The surface this nanobody covers has two main parts: a helix lined with leucines, alanines and arginines, and the exposed edge of a neighboring beta strand. Both belong to a Roadblock/LAMTOR2 domain-containing protein from Gemmatimonadetes.

Target: MRTGAFEDLLNQVMRFPGVRGALVVAIRDGLVVDGRVHVGVHGEAVAALAASLYRRACRATGAKRGQGRTLELDAEEGRILIAGKDDLALMAVLERRANAGQARLAVRRAAQKLGKTGRE

Starting nanobody: EVQLVESGGGLVQPGGSLRLSCAASGVTFGNYIMGWFRQAPGKGREFVATHSYIGGTYRTNYADSVKGRFTISRDNAGNSVYLQMNSLRAEDTAVYYCLFLEFYDVENLRGKLYWGQGTQVTVSS

Predicted structure:
């Protein structure tokens, strides 16, 4: 089910050629907050996997608190990009031949907009 | 070419034990995360345990549901990872997949992800 809360962010990422899915994911448990996927993409399963690997990679590399990282998983079937911001991440599922550089930039930009824009 | 070969699955009674092995070849044991995910019927792949070596530091991590019952280890010669599974329960029934995340650019968290073919674990009376 989609809430529509991140519709514009997700649409922006989905416009890049070769993007097969874009999802906002709660990092702690891998649950999909909002997302769009093409037919054949199992968004909930991919999100859970990617969030788990994101947490493990960040822990293993000593990622600093508050500093979002972007994990890029290059697999035989394609790529997964997951860019964290605070408690949320923006995830993109890419087909194998997609231009990862453009998608990486789009995912990072979208992830920066996941955080609060509020005051201290 | 990269190969991950799992073994050690089978049928076991509740309370029993199994030891899974994953032999890796064709990968570089530089900066990496290696470990186990599992998939029960009708569900997605679920994290079980990982062993990582990044920046000279070894780490292990476990899912809460397996802590105290499962132990991940790597042999000293280096190309295999093991999952000792004790006190098995029906809910541990799943296909267990070995994964290897090989970082080719650890500073930017870019890595190549490999999966094994899976080994079935069935816990049943």
């Amino acid at each position: 089910m989609r809430t529509g809360a991140f519709e514009d962010l997700l649409n922006q990422v989905m416009r890049f050629p070769g993007v097969r899915g874009a999802l906002v994911v709660a990092i702690r448990d891998g649950l999909v907050v909002d997302g769009r996927v093409h037919v054949g993409v199992h968004g909930e399963a991919v999100a859970a996997l990617a969030a788990s690997l994101y947490r493990r990679a960040c822990r293993a590399t000593g990622a600093k608190r508050g500093q979002g990282r972007t994990l890029e998983l290059d697999a035989e079937e394609g790529r997964i990009l997951i860019a964290g911001k605070d408690d949320l991440a923006l995830m993109a599922v890419l087909e194998r031949r997609a231009n990862a550089g453009q998608a990486r930039l789009a995912v990072r930009r979208a992830a920066q907009k996941l955080g609060k824009t509020g005051r201290e | 070419e990269v190969q991950l070969v799992e073994s050690g699955g089978g049928l076991v009674q509740p309370g029993g034990s199994l030891r899974l092995s994953c032999a890796a070849s064709g990968v570089t044991f530089g900066n990496y995360i290696m470990g186990w995910f599992r998939q029960a019927p009708g569900k997605g792949r679920e994290f079980v345990a990982t062993h990582s070596y990044i920046g000279g530091t070894y780490r292990t991590n476990y899912a809460d549901s397996v802590k105290g019952r499962f132990t991940i280890s790597r042999d000293n010669a280096g190309n295999s990872v093991y999952l000792q599974m004790n006190s098995l329960r029906a809910e541990d029934t799943a296909v267990y997949y070995c994964l290897f995340l090989e970082f080719y650019d650890v500073e930017n968290l870019r890595g190549k992800l490999y999966w094994g073919q899976g080994t079935q674990v069935t816990v049943s009376s």

None of these binders has been made or assayed, so every structure and outcome is a computed prediction. Residues are numbered sequentially along each chain, not by an antibody scheme.

At the start, the binder's framework, CDR1 and CDR2 cover the target helix from Leu49 to Thr61, while CDR3 pairs with the strand through backbone hydrogen bonds to target Glu72 and Asp74. Each variant makes its swaps in the incumbent, the best binder so far.

Is Gly55 to Tyr, together with Leu109 to Met, a gain-of-affinity change?

Prediction: Yes, modelled affinity improves, and this variant becomes the incumbent. In CDR3, Leu109 rests against target Thr61, Arg69, Thr70 and Leu71. The longer, more flexible Met keeps the strand contacts and also reaches target Ala57, Cys58 and Ala63. Nearby, binder Ile33 picks up target Ala60, and binder Val106 picks up Thr61. Position 55, in CDR2, makes no lasting contact as Gly or Tyr, so Met looks the likelier contributor, though the pair cannot be separated here.

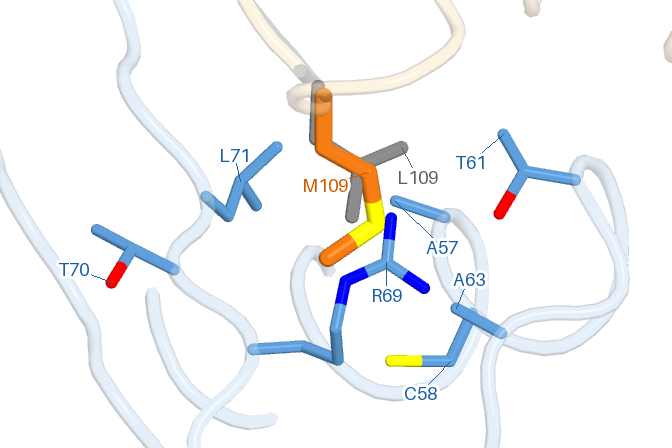
Leu109 to Met, with the old side chain gray, the new one orange, and target residues including Ala57, Cys58, Ala63 and Leu71 blue. Dashes in these pictures mark polar contacts in a single prediction; the discussion ignores those that don't recur across predictions.

Relative to the incumbent, would Gly111 to Tyr raise or lower binding?

Prediction: Lower it, most likely, and by a lot. Gly111 sits where CDR3 hydrogen-bonds to the backbone of target Glu72 and Asp74. With Tyr there, the complex has no reliable modelled arrangement. A large ring may be hard to accommodate so close to the target, but there are no new contacts to confirm that.

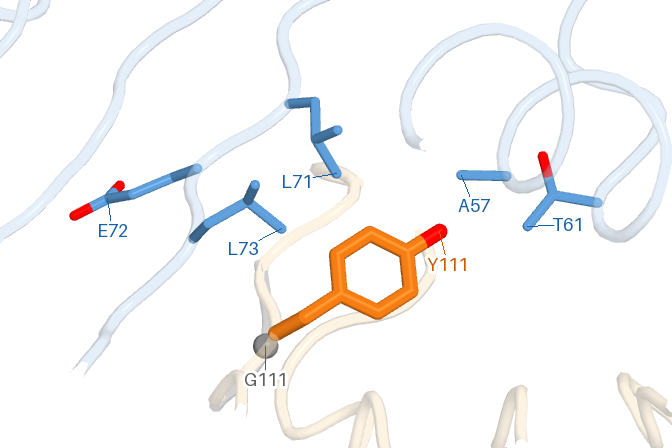
Gly111 to Tyr, beside target Ala57, Leu71, Glu72 and Leu73.

Does Met109 to Asn with Arg110 to Thr improve binding, or is it a liability?

Prediction: Neither; it comes out about neutral, and the incumbent stays. Asn109 gives up much of Met's packing but hydrogen-bonds to target Thr61 and the backbone of Thr70. Next door in CDR3, Thr110 still touches target Glu72, losing Arg's salt bridge to it but also Arg's proximity to the like-charged target Arg104. These gains and losses may roughly cancel.

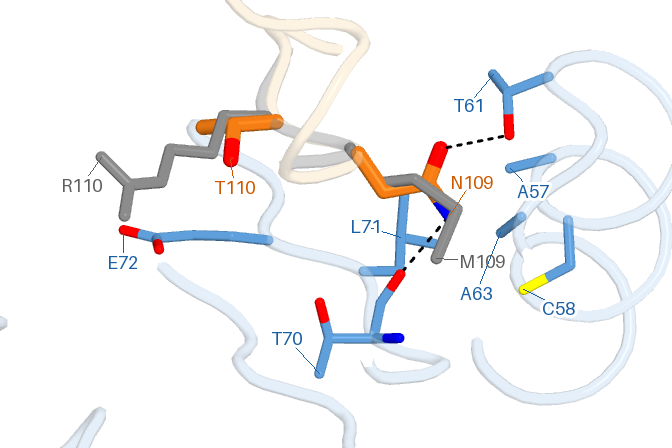
Met109 to Asn and Arg110 to Thr, near target Thr61, Thr70, Leu71 and Glu72.

Would you expect Ile54 to Trp to help this binder engage the target?

Prediction: No, it should hinder engagement. Ile54, in CDR2, lies against Ala60 and Thr61 at the end of the target helix. Trp keeps only Thr61, and CDR3 contacts slip too, including the hydrogen bond from binder Glu107's backbone to target Arg69. The indole seems too bulky for this spot.

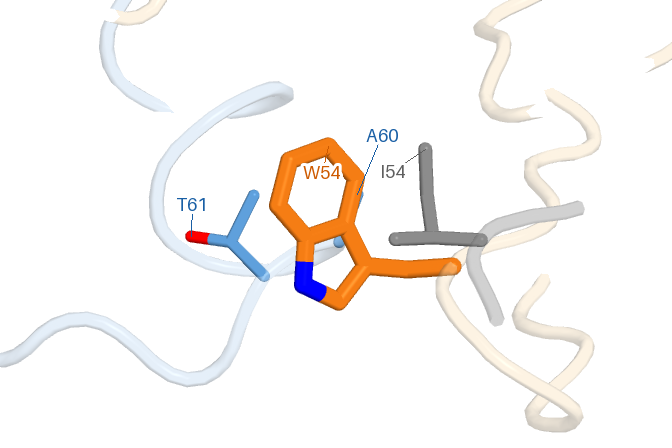
Ile54 to Trp, next to target Ala60 and Thr61.

How does Phe103 to Tyr rate as a modification?

Prediction: Very harmful, most likely. Phe103, in CDR3, leans on target Thr61, whereas Tyr only grazes Ala57, Thr61 and Leu71. Binder Val106 also loses target Thr61, and Met109 loses Ala63. The sole addition is a hydroxyl, which suggests that this largely nonpolar patch has little tolerance for extra length or polarity.

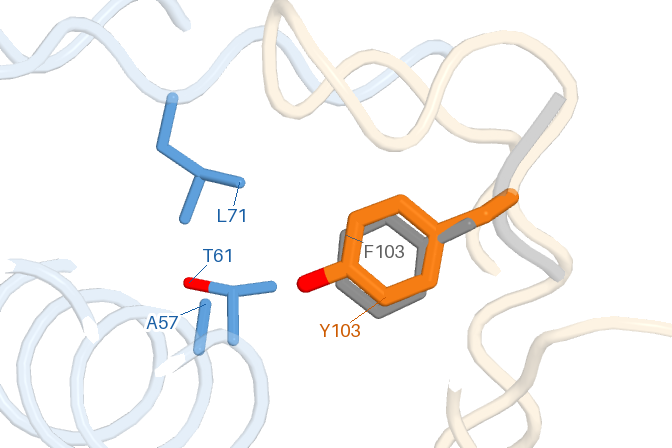
Phe103 to Tyr, with target Ala57, Thr61 and Leu71.

After Ile33 to Trp and Arg110 to Gln, does binding go down?

Prediction: Yes, computed binding drops steeply. Ile33, in CDR1, covers the small target residues Ala57 and Ala60. Trp meets Leu53 and Arg56 instead, and the binder's framework Asn61 loses its hydrogen bond to target Arg59. Meanwhile, Gln110 replaces the salt bridge to target Glu72 with a hydrogen bond. Either swap, or both, could be responsible.

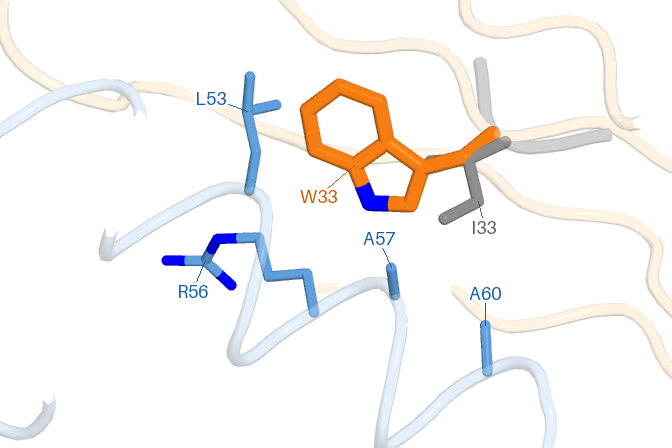
Ile33 to Trp, along target Leu53, Arg56, Ala57 and Ala60.

Is Phe103 to Glu a gain-of-affinity substitution?

Prediction: No, expected affinity falls sharply. Where Phe sits against target Thr61, the Glu variant cannot be placed on the target with any confidence. A plausible reading is that a carboxylate, which is costly to strip of water, makes a poor substitute for a nonpolar ring here.

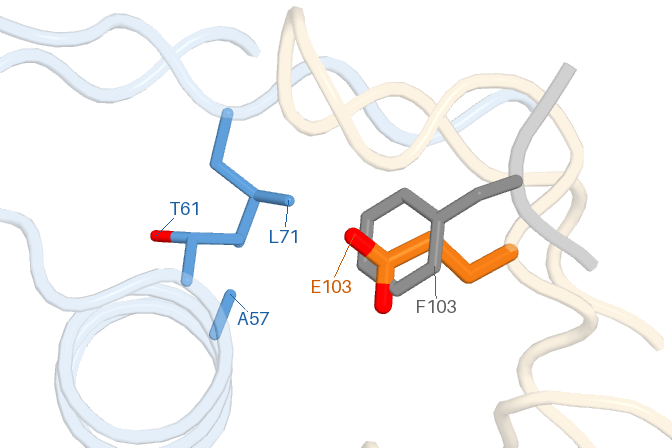
Phe103 to Glu, with target Ala57, Thr61 and Leu71.

Would Met109 to Gln be expected to raise or lower binding?

Prediction: Neither; it would likely leave binding about where it is, so Met stays. Gln trades Met's reach to target Ala57, Cys58 and Ala63 for hydrogen bonds to Thr61 and the Thr70 backbone, while keeping Leu71 and the backbone pairing with Glu72. As with Asn, well-placed polar contacts appear able to stand in for nonpolar packing.

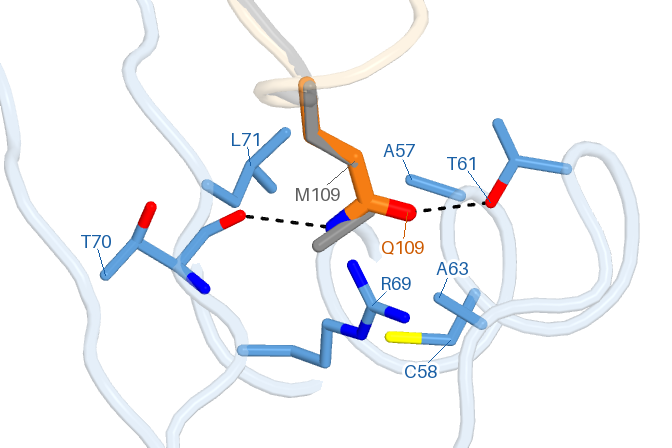
Met109 to Gln, among target Cys58, Thr61, Thr70 and Leu71.

Does Leu113 to Tyr improve binding, or is it a liability?

Prediction: It's a liability in the model. Both residues hold the end of CDR3 to the backbone of target Asp74, and Tyr adds contacts with target Leu49, Leu73, Ala75 and Ile80. However, binder Ile33, Val106 and Met109 lose target Ala60, Thr61 and Ala63, respectively. The ring may gain its local packing by tilting the binder off the far end of the helix.

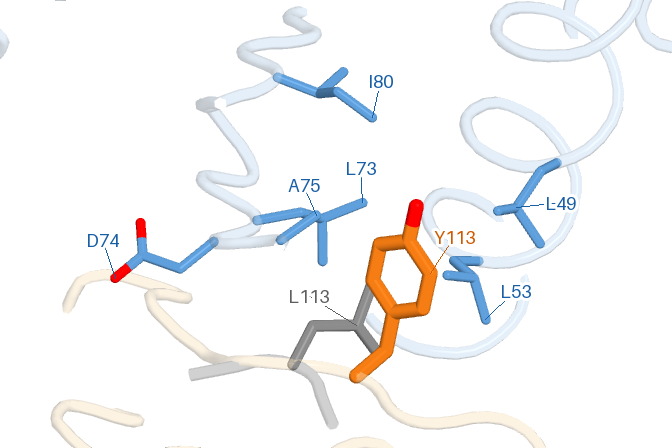
Leu113 to Tyr, near target Leu49, Leu73, Ala75 and Ile80.

Would you expect Leu101 to Phe, paired with Tyr104 to Ile, to help engagement?

Prediction: No, it should hinder engagement badly. Both positions are in CDR3. Phe101 keeps Leu's contact with target Leu73 and adds Leu71, while Ile104 loses Tyr's faint touch on target Glu72 and Asp74. Binder Met109 exchanges target Ala63 for Tyr54. These modest changes don't explain so large a drop.

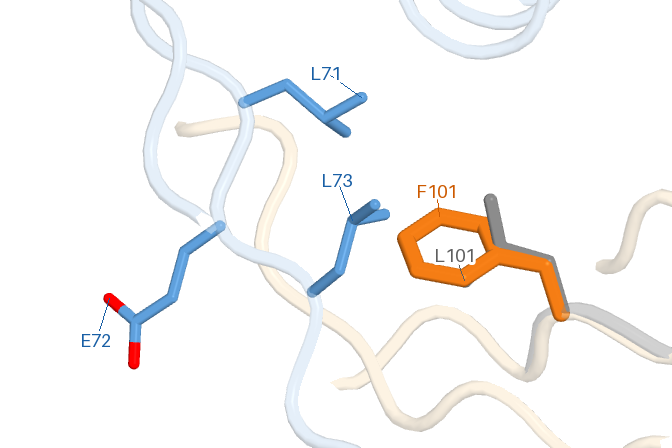
Leu101 to Phe, beside target Leu71, Glu72 and Leu73.

How would you rate Phe103 to Trp combined with Val106 to Ile?

Prediction: Strongly harmful, most likely. In the incumbent, both CDR3 residues rest on target Thr61. Trp103 settles on target Ala57 and Leu71 instead, and Ile106 only brushes the helix. Binder Met109 loses target Cys58, Ala63 and Thr70, hinting that added bulk in the loop dislodges a neighbor.

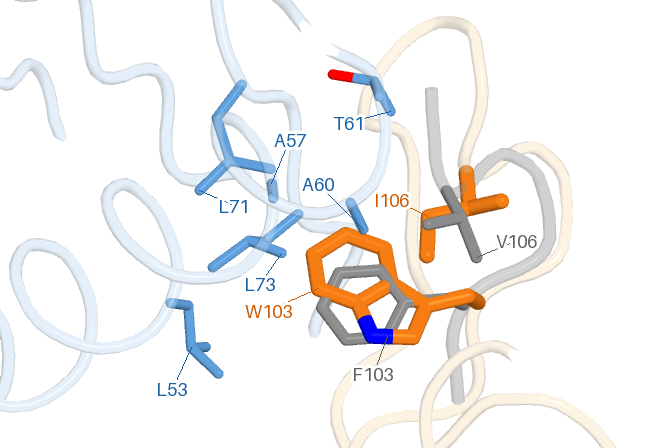
Phe103 to Trp and Val106 to Ile, with the old binder overlaid on the new pose, near target Ala57, Thr61 and Leu71.

After Val106 to Ile and Arg110 to Leu, does binding go down?

Prediction: Yes, it is expected to go down a long way. Ile106 keeps target Thr61, and Leu110 touches target Glu72 but cannot form a salt bridge. Binder Met109 again loses target Cys58 and Ala63. That loss occurs in both Ile106 variants, which makes the extra methyl group a suspect, although neither variant isolates it.

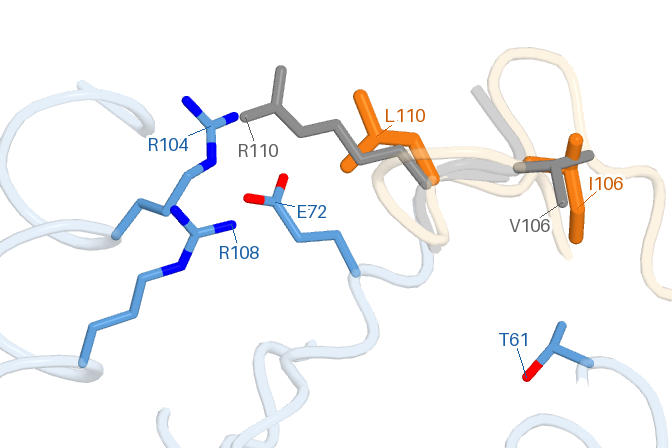
Arg110 to Leu and Val106 to Ile, with target Thr61, Glu72, Arg104 and Arg108.

Is Ile54 to Val a gain-of-affinity swap?

Prediction: Yes, computed affinity improves, and Val54 joins Tyr55 and Met109 in the new incumbent. Val touches target Ala60 and Thr61 just as Ile does, while binder Val106 loses Thr61. The contacts alone don't explain the gain, but alongside the Trp result it suggests that this end of the helix prefers a compact partner.

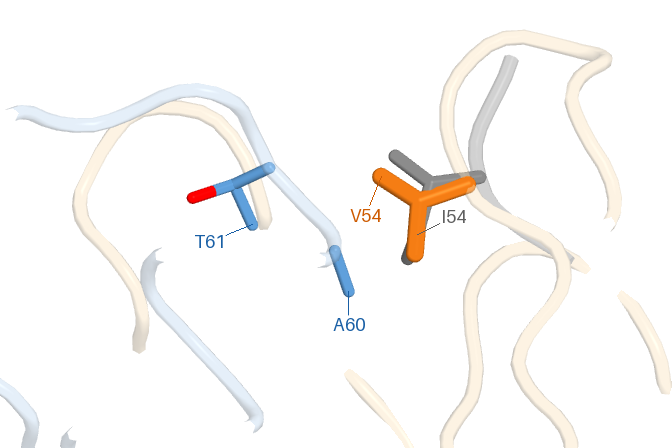
Ile54 to Val, next to target Ala60 and Thr61.

Relative to this incumbent, would Arg110 to Thr raise or lower binding?

Prediction: Lower it, most likely. Thr stays against target Glu72 but forfeits the salt bridge, which here seems worth more than escaping target Arg104. New helix contacts from binder Phe103 and Val106 don't make up the difference. The same swap is tolerated in the earlier variant with Asn109, so its cost appears to depend on the surrounding residues.

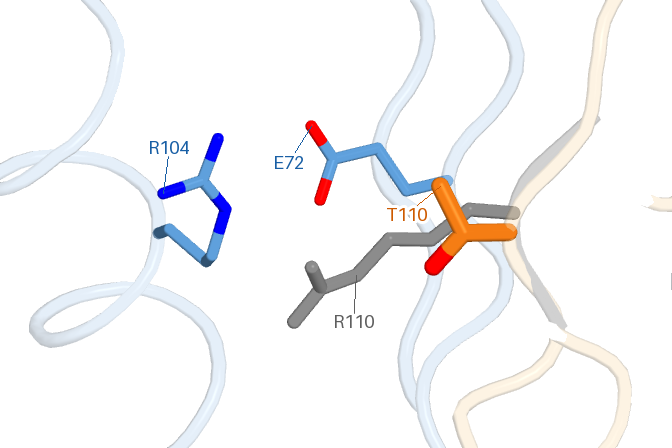
Arg110 to Thr, near target Glu72 and Arg104.

Does Tyr55 to Asn with Gly111 to Tyr improve binding, or is it a liability?

Prediction: It's expected to be a serious liability. Asn55 gives up only a glancing contact with target Thr61. Tyr111 retains the backbone pairing and reaches target Ala57, Leu71 and Leu73, but binder Ile33, Leu101 and Met109 lose target Arg56, Leu73 and Cys58, respectively. Since Tyr111 also fares badly alone, it is the likelier cause, perhaps by crowding its neighbors.

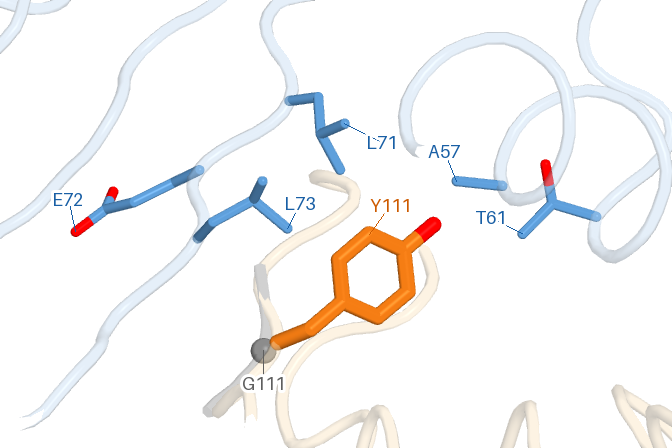
Gly111 to Tyr, among target Ala57, Thr61, Leu71 and Leu73.

Would you expect Ile33 to Phe and Ser52 to Arg to help the binder engage?

Prediction: No, they should hinder it severely. Phe33 keeps target Arg56 and Ala60 but loses Ala57. In CDR2, Arg52 presses on target Ala60, which Ser only skims. Despite some new contacts elsewhere, binder Val54 loses target Thr61, and binder Asn61 loses its hydrogen bond to target Arg59. The larger side chains may be overfilling the space above the helix.

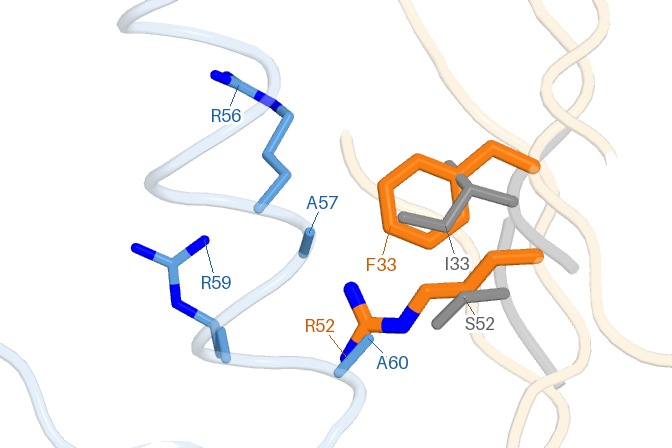
Ile33 to Phe and Ser52 to Arg, along target Arg56, Ala57, Arg59 and Ala60.

The best design overall carries Ile54 to Val, Gly55 to Tyr and Leu109 to Met. It is predicted to bind far better than the starting nanobody, with a confidently modelled interface.

Final nanobody: EVQLVESGGGLVQPGGSLRLSCAASGVTFGNYIMGWFRQAPGKGREFVATHSYVYGTYRTNYADSVKGRFTISRDNAGNSVYLQMNSLRAEDTAVYYCLFLEFYDVENMRGKLYWGQGTQVTVSS

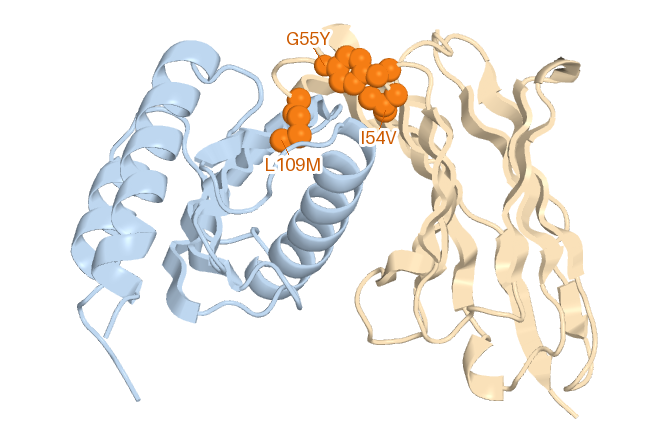
The whole final complex, with the target pale blue, the binder pale orange, and side chains that differ from the start as orange spheres.

Along the target strand, the predictions favor a CDR3 that pairs its backbone with Glu72 and Asp74 through binder positions 109, 111 and 113. Met suits 109, where it spans helix and strand, and a hydrogen-bonding Gln does about as well. Arg is the safest choice at 110, opposite target Glu72. Gly at 111 and Leu at 113 both outperform Tyr.

Over the helix, they favor moderately sized nonpolar side chains on the binder: Ile at 33, Val at 54, and Phe rather than Tyr or Glu at 103. Framework Phe37, Phe47, Asn61 and Trp115 supply further contacts, though no variant tests them. The main thing to avoid is extra bulk around target Ala57, Ala60 and Thr61, where larger side chains often make contacts of their own while their neighbors lose hold.